# Interface mutations in a minibinder designed against LptA

The starting design was a 67-residue minibinder modelled against the β-strands of LptA, the lipopolysaccharide export chaperone of Pseudomonadota. All structures, and the effect of every sequence change, were computed rather than measured.

Target sequence: MLRKILVCTIATLALAGVAGAQDMQLRLGDSLNLSQSQLEITSDSLDVDQETGVSTFGGGVVASQGGMRLTAENLRIEYSENPEDGRQRIDRLVADGGVTMVTDHEAVEARQAVYSLAEQTLEMTGDVVMVQGANVLAGERFFADLRAGTGRMSGQVRTLIDLE

Starting design: SLRFDAANAGEPFDIVLPLLDDDGRDFLLELTGPEDDDDGTYVYELYLYDDDDDRPFTVRVRIPKPD

This is the structural model for those sequences.
Amino acid sequence: MLRKILVCTIATLALAGVAGAQDMQLRLGDSLNLSQSQLEITSDSLDVDQETGVSTFGGGVVASQGGMRLTAENLRIEYSENPEDGRQRIDRLVADGGVTMVTDHEAVEARQAVYSLAEQTLEMTGDVVMVQGANVLAGERFFADLRAGTGRMSGQVRTLIDLE
Amino acid sequence: SLRFDAANAGEPFDIVLPLLDDDGRDFLLELTGPEDDDDGTYVYELYLYDDDDDRPFTVRVRIPKPD
Repeated sequence: MLRKILVCTIATLALAGVAGAQDMQLRLGDSLNLSQSQLEITSDSLDVDQETGVSTFGGGVVASQGGMRLTAENLRIEYSENPEDGRQRIDRLVADGGVTMVTDHEAVEARQAVYSLAEQTLEMTGDVVMVQGANVLAGERFFADLRAGTGRMSGQVRTLIDLE
Repeated sequence: SLRFDAANAGEPFDIVLPLLDDDGRDFLLELTGPEDDDDGTYVYELYLYDDDDDRPFTVRVRIPKPD
């Protein structure tokens, strides 16, 4: 059932469904949160920029922690300057080149994902399709507040498979 | 930059990079390995530190062995 949903999102245009909905709110499981547990990443390459500390994983990237599994073509770990004191901090993980993310409760496909460690947020953009239980949603952007455990799909949001 | 891929994976490697901001405060990046995993990969441990936490953000990195 779920494994065919991504194919059906393109082919099954339900024009009468959710036209006009700008945002759709969701409750999220907690498996999307990265913890202090070890993150495991398999990739064809790792590139570490000695000047900036940016670490870039390239080629067939698979990242996992606990019940979460993400795939992408590229993943990088970026730093930013804290505006209050000027110190560098680990800021975010950026995955691109076609991203899938799967947990026990959610499966999401997008073109890019940005996980902000500083803000504890997840943003996925570009032809977003999400499956949660029996709900299948498509939109342009998915945003999650990981502290609150809430998510929001926005941008031409459509429900692709009706629940009974 | 330092690049690890099938062309150079498998050589022993242990490096600590002090990363500096404008005022000389830094955090450490450490990359250690490899361990030879019998699944056809070399395994590295990547540790990312900052000033605010004595526990690093830890990444286990798997790189396929060369053909």

Two binder strands paired with the target through backbone hydrogen bonds. Binder Leu2 and Phe4 bonded to target Val48 and Leu46, while binder Thr58, Arg60 and Arg62 ran alongside target Leu39, Ile41 and Ser43. Hydrophobic side chains covered the adjoining sheet, and binder Arg3, Asp51 and Arg62 formed salt bridges with target Asp47, Arg87 and Glu40, respectively.

All mutations were in the binder. Each variant was compared with the baseline, the best design up to that point.

## 1. L19F and R25H

Together, L19F and R25H left predicted binding about the same. The larger side chain at position 19 met target Gln88 in place of Gly53. Binder His25 gave up arginine's hydrogen bond to the target Asp85 backbone but also escaped the like charge of target Arg87, so loss and relief may have cancelled.

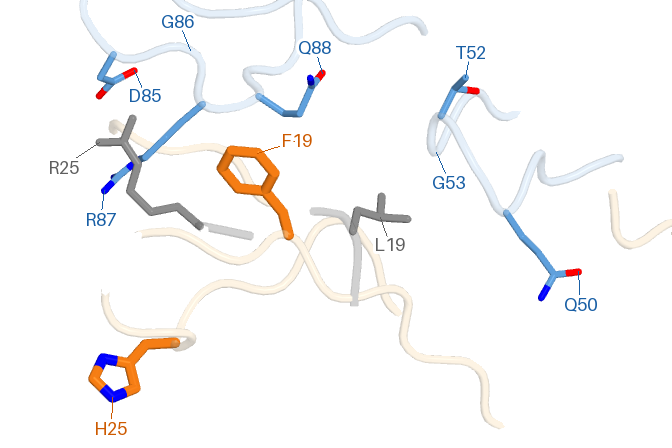
L19F and R25H near target Gly53, Asp85, Arg87 and Gln88, with old side chains gray, new ones orange and target residues blue. Dashes in these pictures mark polar contacts in a single prediction; the description keeps to bonds found in a majority of the models.

## 2. D5E and L46Y

The pair D5E and L46Y was computed to be unfavorable. Binder Glu5 still touched target Ser45. Binder Tyr46 reached further than leucine, contacting target Leu46 and Ile77 and hydrogen-bonding to Ser55, but binder Leu31 and Leu48 lost those same hydrophobic partners. The ring may have displaced useful packing, although neither mutation was tested alone.

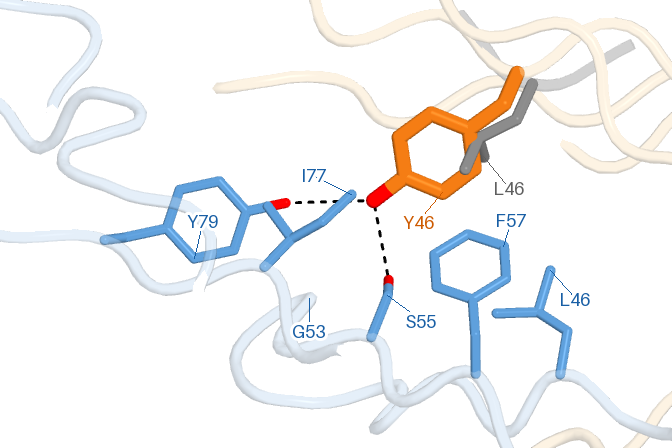
L46Y among target Leu46, Ser55, Phe57 and Ile77.

## 3. L2R and R3H

With L2R and R3H, the modelled interface held its level. Binder Arg2 preserved the backbone bond to target Val48 but lost contact with Gln50. Binder His3 replaced the salt bridge to target Asp47 with a hydrogen bond and close contact, apparently an adequate substitute.

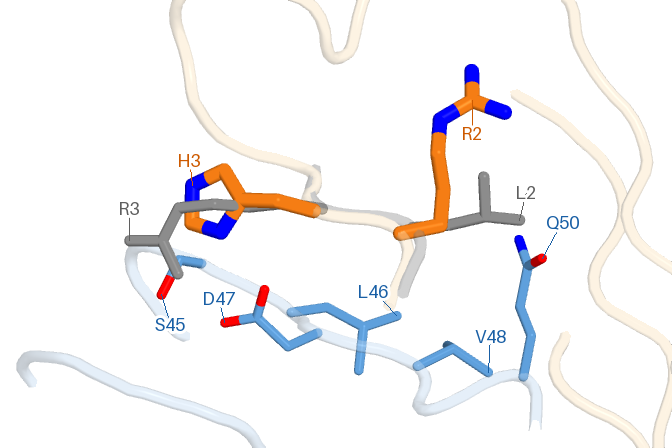
L2R and R3H beside target Asp47, Val48 and Gln50.

## 4. D21H and D53V

Introducing D21H and D53V was computed to be neutral. Binder His21 lay against target Arg87 as aspartate had, and position 53 lost only a glancing contact with target Gln36. Neither acidic group appeared essential.

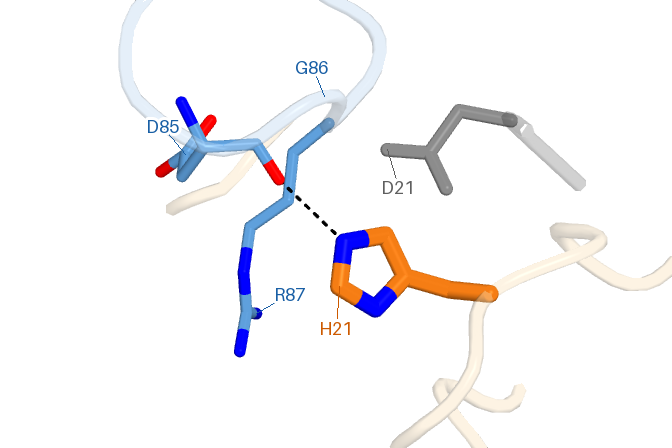
D21H near target Asp85, Gly86 and Arg87, with the old binder superposed on the new pose.

## 5. L29I and I63N

The modelled interface deteriorated sharply with L29I and I63N. Binder Leu29 had covered target Val48 and Gly53, and binder Ile63 had rested against target Asp44 and Ser45. The variant could not be placed reliably, leaving its contacts uncertain. Altered branching at 29 or a polar amide at 63 could have disturbed the packing.

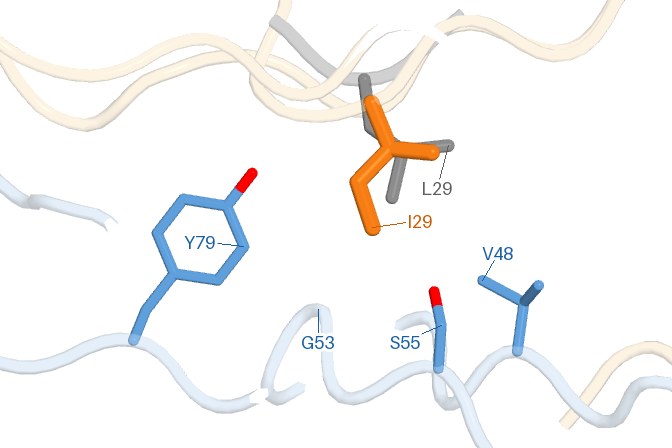
L29I with target Val48, Gly53, Ser55 and Tyr79.

## 6. D23S

D23S had little effect on predicted binding. This binder loop residue had only grazed target Asp85, and serine found no lasting partner, consistent with a peripheral position.

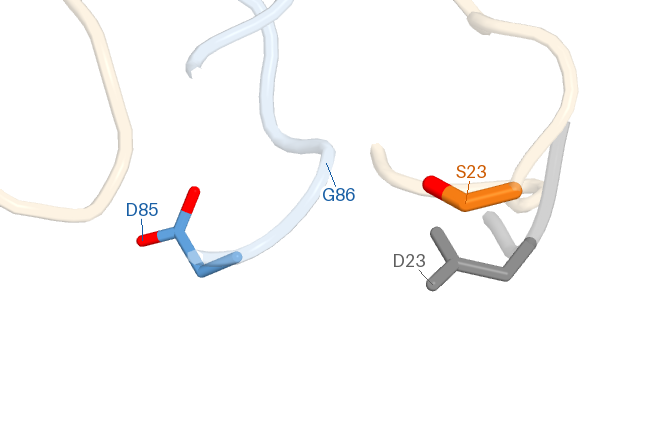
D23S near target Asp85 and Gly86.

## 7. F57T and V61L

Combining F57T with V61L was predicted to diminish binding greatly. Binder position 57 exchanged target Leu39 for Ile90, while binder Leu61 still met target Leu46 and Phe57. Binder Leu29 and Leu31 lost contact with target Val48 and Leu46, respectively, and binder Arg60 lost its hydrogen bond to target Gln38. A small polar residue at 57, extra bulk at 61, or both may have unsettled the hydrophobic layer.

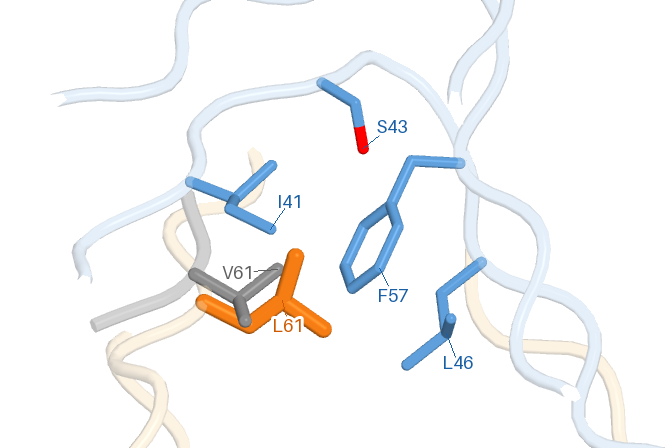
V61L among target Ile41, Leu46 and Phe57.

## 8. F4L and F57I

F4L and F57I brought no appreciable change in predicted binding. Binder Leu4 kept the backbone bond to target Leu46 without the ring's packing, and binder Ile57 touched target Ile90 instead of Leu39. Threonine had made the same switch, so that switch alone probably did not explain variant 7.

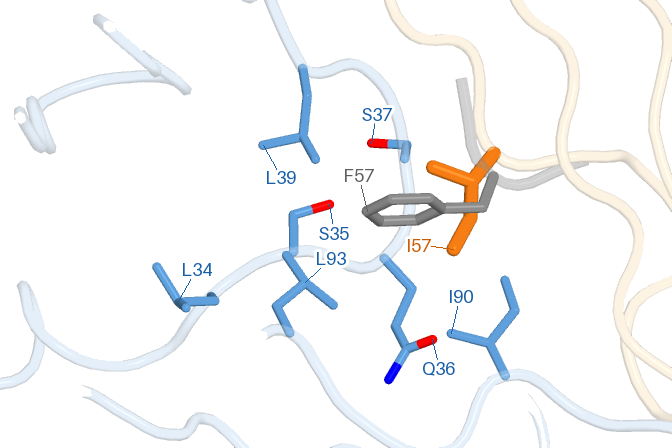
F57I near target Leu39, Ile90 and Leu93.

## 9. S1N and R25E

The variant carrying S1N and R25E was computed to match the baseline. Binder Asn1 traded a hydrogen bond to target Asp47 for contacts with Val48 and Asp49. Despite its complementary charge, binder Glu25 formed no stable pair with target Arg87, which also lost its salt bridge to binder Asp51.

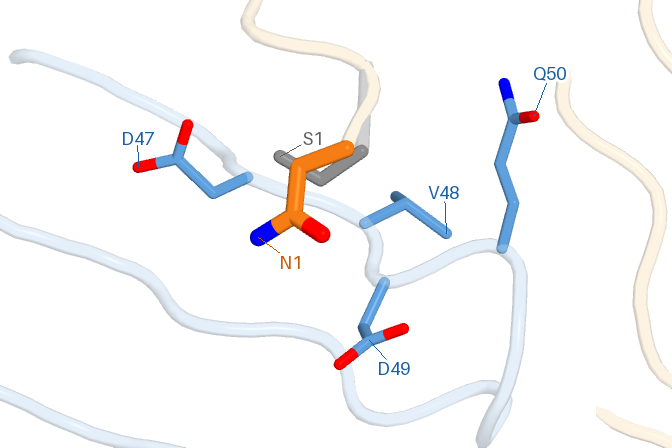
S1N beside target Asp47, Val48 and Asp49.

## 10. R3Y and D21N

Predicted binding stayed level after R3Y and D21N. Binder Tyr3 lay across target Ser45 and Asp47, perhaps compensating through surface contact for the lost salt bridge. Binder Asn21 only brushed target Arg87.

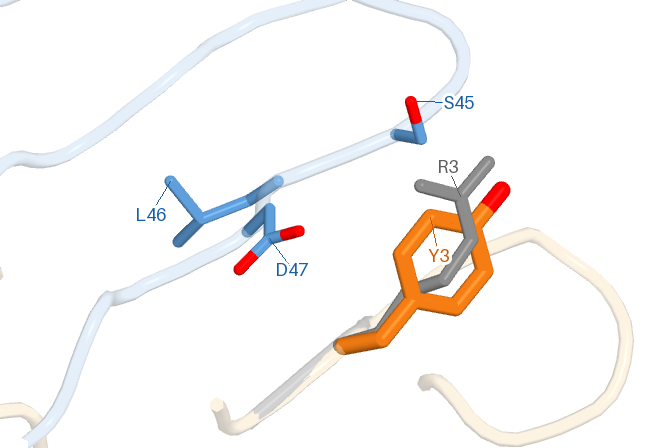
R3Y alongside target Ser45, Leu46 and Asp47.

## 11. F4Y

F4Y was computed to be neither favorable nor unfavorable. Tyrosine retained both the backbone bond and the packing against target Leu46, and its hydroxyl gained no target partner.

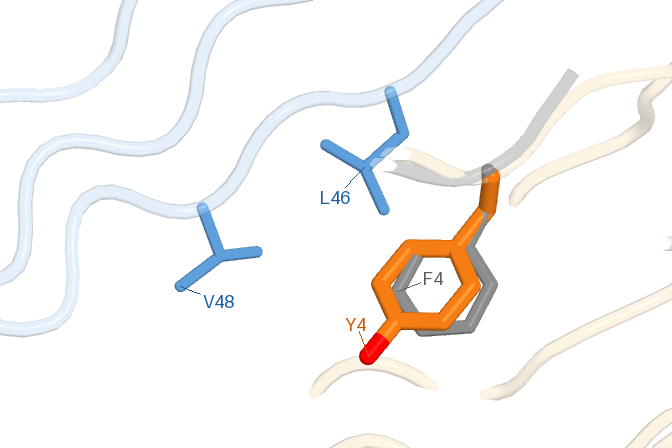
F4Y beside target Leu46 and Val48.

## 12. D22H

The modelled interface fared about equally well with D22H. Histidine removed a negative charge close to target Glu81 and made no persistent contact, suggesting that repulsion at this loop cost little.

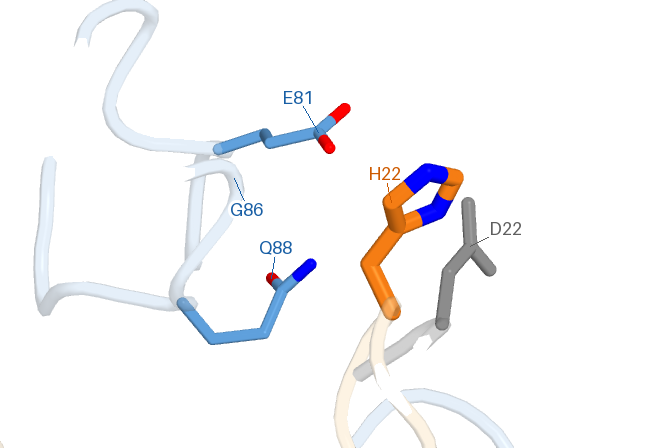
D22H near target Glu81, Gly86 and Gln88.

## 13. S1R

S1R left predicted binding essentially unchanged. The hydrogen bond to target Asp47 became a salt bridge, while the bridge between binder Asp51 and target Arg87 disappeared. These changes may have balanced, or an ion pair at the chain end may have been worth little.

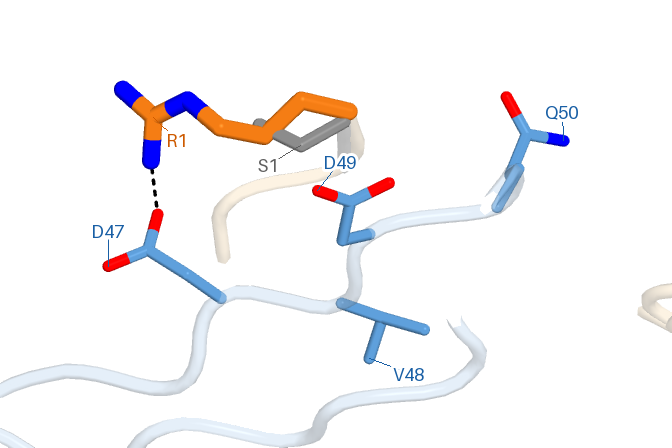
S1R near target Asp47 and Asp49.

## 14. F4W

The computed effect of F4W was negligible. Tryptophan kept both interactions with target Leu46 and extended to Val48, but binder Ile63 lost contact with target Asp44 and Ser45. The larger ring seemed merely to redistribute packing.

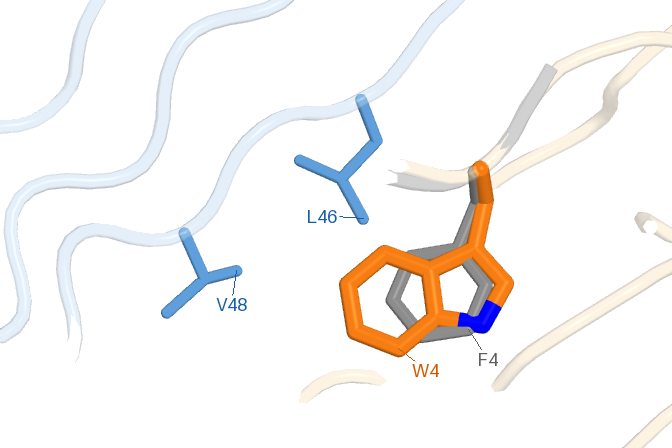
F4W beside target Leu46 and Val48.

## 15. R3E and D5E

R3E with D5E was predicted to diminish binding. Binder Glu3 lost the salt bridge to target Asp47 and scarcely reached it, while binder Glu5 remained against target Ser45. Farther away, contacts with target Gln38 thinned. Placing an acid opposite an acidic strand was a plausible cause, but D5E, shared with unfavorable variant 2, could also have contributed.

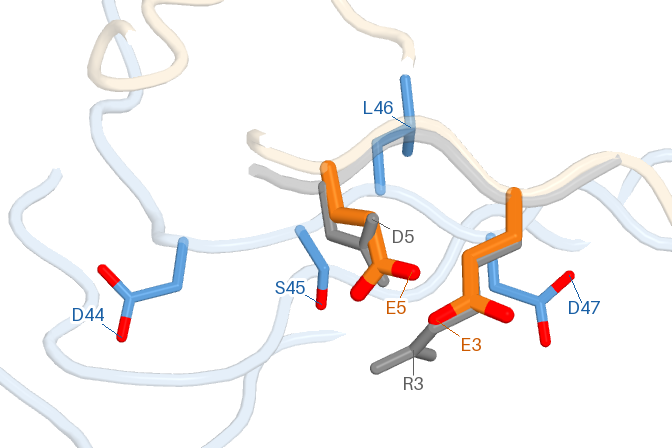
R3E and D5E along target Asp44, Ser45, Leu46 and Asp47.

## 16. S1E and R60H

On introducing S1E and R60H, the modelled interface deteriorated. Binder Glu1 gained a backbone hydrogen bond to target Gln50 but brought negative charge close to Asp47. Binder His60 preserved arginine's contacts, although binder Glu45 lost its hydrogen bond to target Gln38. Repulsion at target Asp47 was again a reasonable inference, with the role of R60H unresolved.

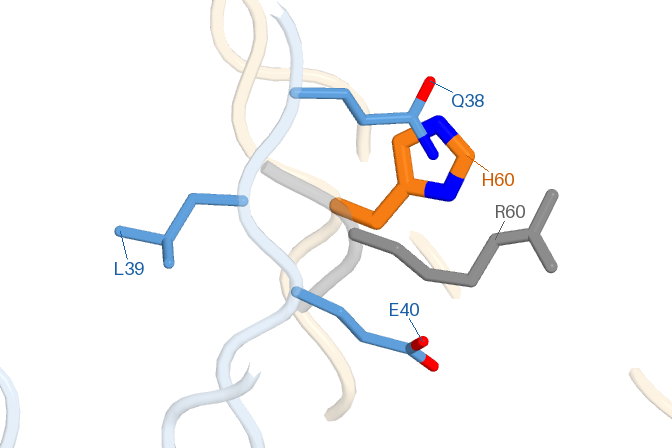
R60H alongside target Gln38, Leu39 and Glu40.

## 17. S1H

S1H was computed to be roughly neutral. Histidine hydrogen-bonded to target Asp47 and Asp49, but binder Arg3 lost its salt bridge to the former, as though the two binder residues competed for one carboxylate.

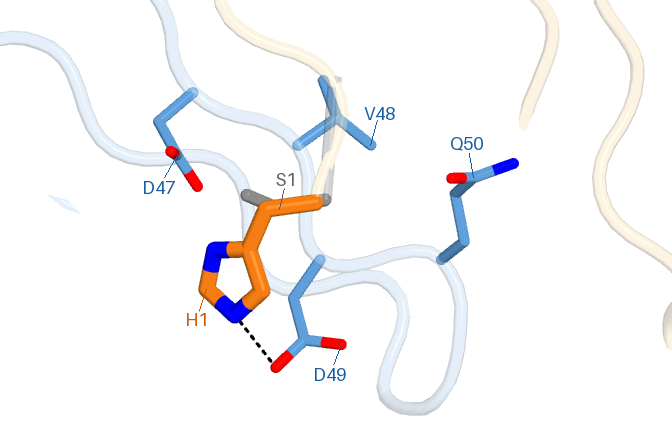
S1H beside target Asp47 and Asp49.

## 18. A6P

A6P was predicted to boost binding and was carried into a new baseline. Like alanine, proline only skimmed target Asp44, and the sole added contact joined binder Pro64 to target Thr42. The contacts offered little explanation, though proline's restricted backbone may have steadied the loop following the first strand.

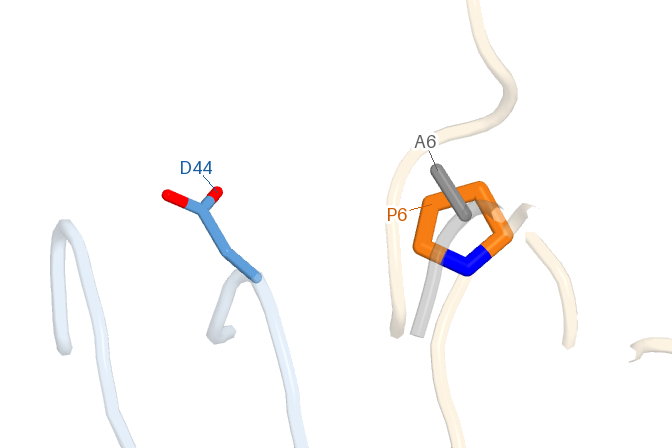
A6P near target Asp44.

## 19. F4I and L29I

When F4I and L29I were added to the A6P baseline, the modelled interface improved, and both were retained. Binder Ile4 kept only the backbone bond to target Leu46, and binder Ile29 still covered target Val48 and Gly53. Binder Phe57 gained contact with target Leu117, binder Val59 with target Phe57, and binder Ser1 hydrogen-bonded to target Asp47. Losses included the contact of binder Leu31 with target Leu46.

β-Branched residues suit strands and may have seated the sheet better, but neither mutation could be credited alone. The presence of L29I here made I63N the likelier liability in variant 5.

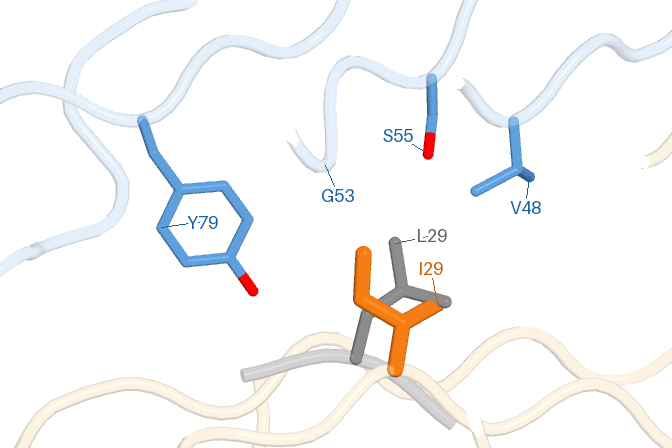
L29I with target Val48, Gly53, Ser55 and Tyr79.

## The final design and what LptA asks of a binder

The best design combined F4I, A6P and L29I. It was computed to be far more favorable than the start, with a confidently predicted interface.

Final design: SLRIDPANAGEPFDIVLPLLDDDGRDFLIELTGPEDDDDGTYVYELYLYDDDDDRPFTVRVRIPKPD

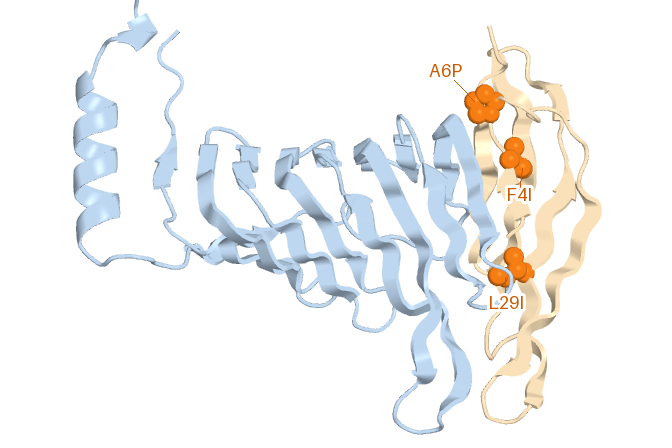
The final complex, with the target pale blue, the binder pale orange and the mutated side chains as orange spheres.

The predictions favored a binder that paired its backbone with two target strands, through binder positions 2 and 4 and positions 58, 60 and 62. They also favored hydrophobic side chains at binder positions 27, 29, 48, 57, 59 and 61, covering target Leu39, Ile41, Leu46, Val48, Phe57, Ile77, Tyr79 and Ile90. The preferred combination had isoleucine at 4 and 29 and proline at 6, whereas larger rings at 4 added nothing.

Near target Asp47, binder positions 1 and 3 accepted neutral or positive side chains, and the charge changes tried at positions 21 to 25 made little difference. The predictions argued against acids at 1 and 3, glutamate at 5, tyrosine at 46, polar residues at 57 and 63, histidine at 60 and leucine at 61, although each of these cautions came from paired mutations.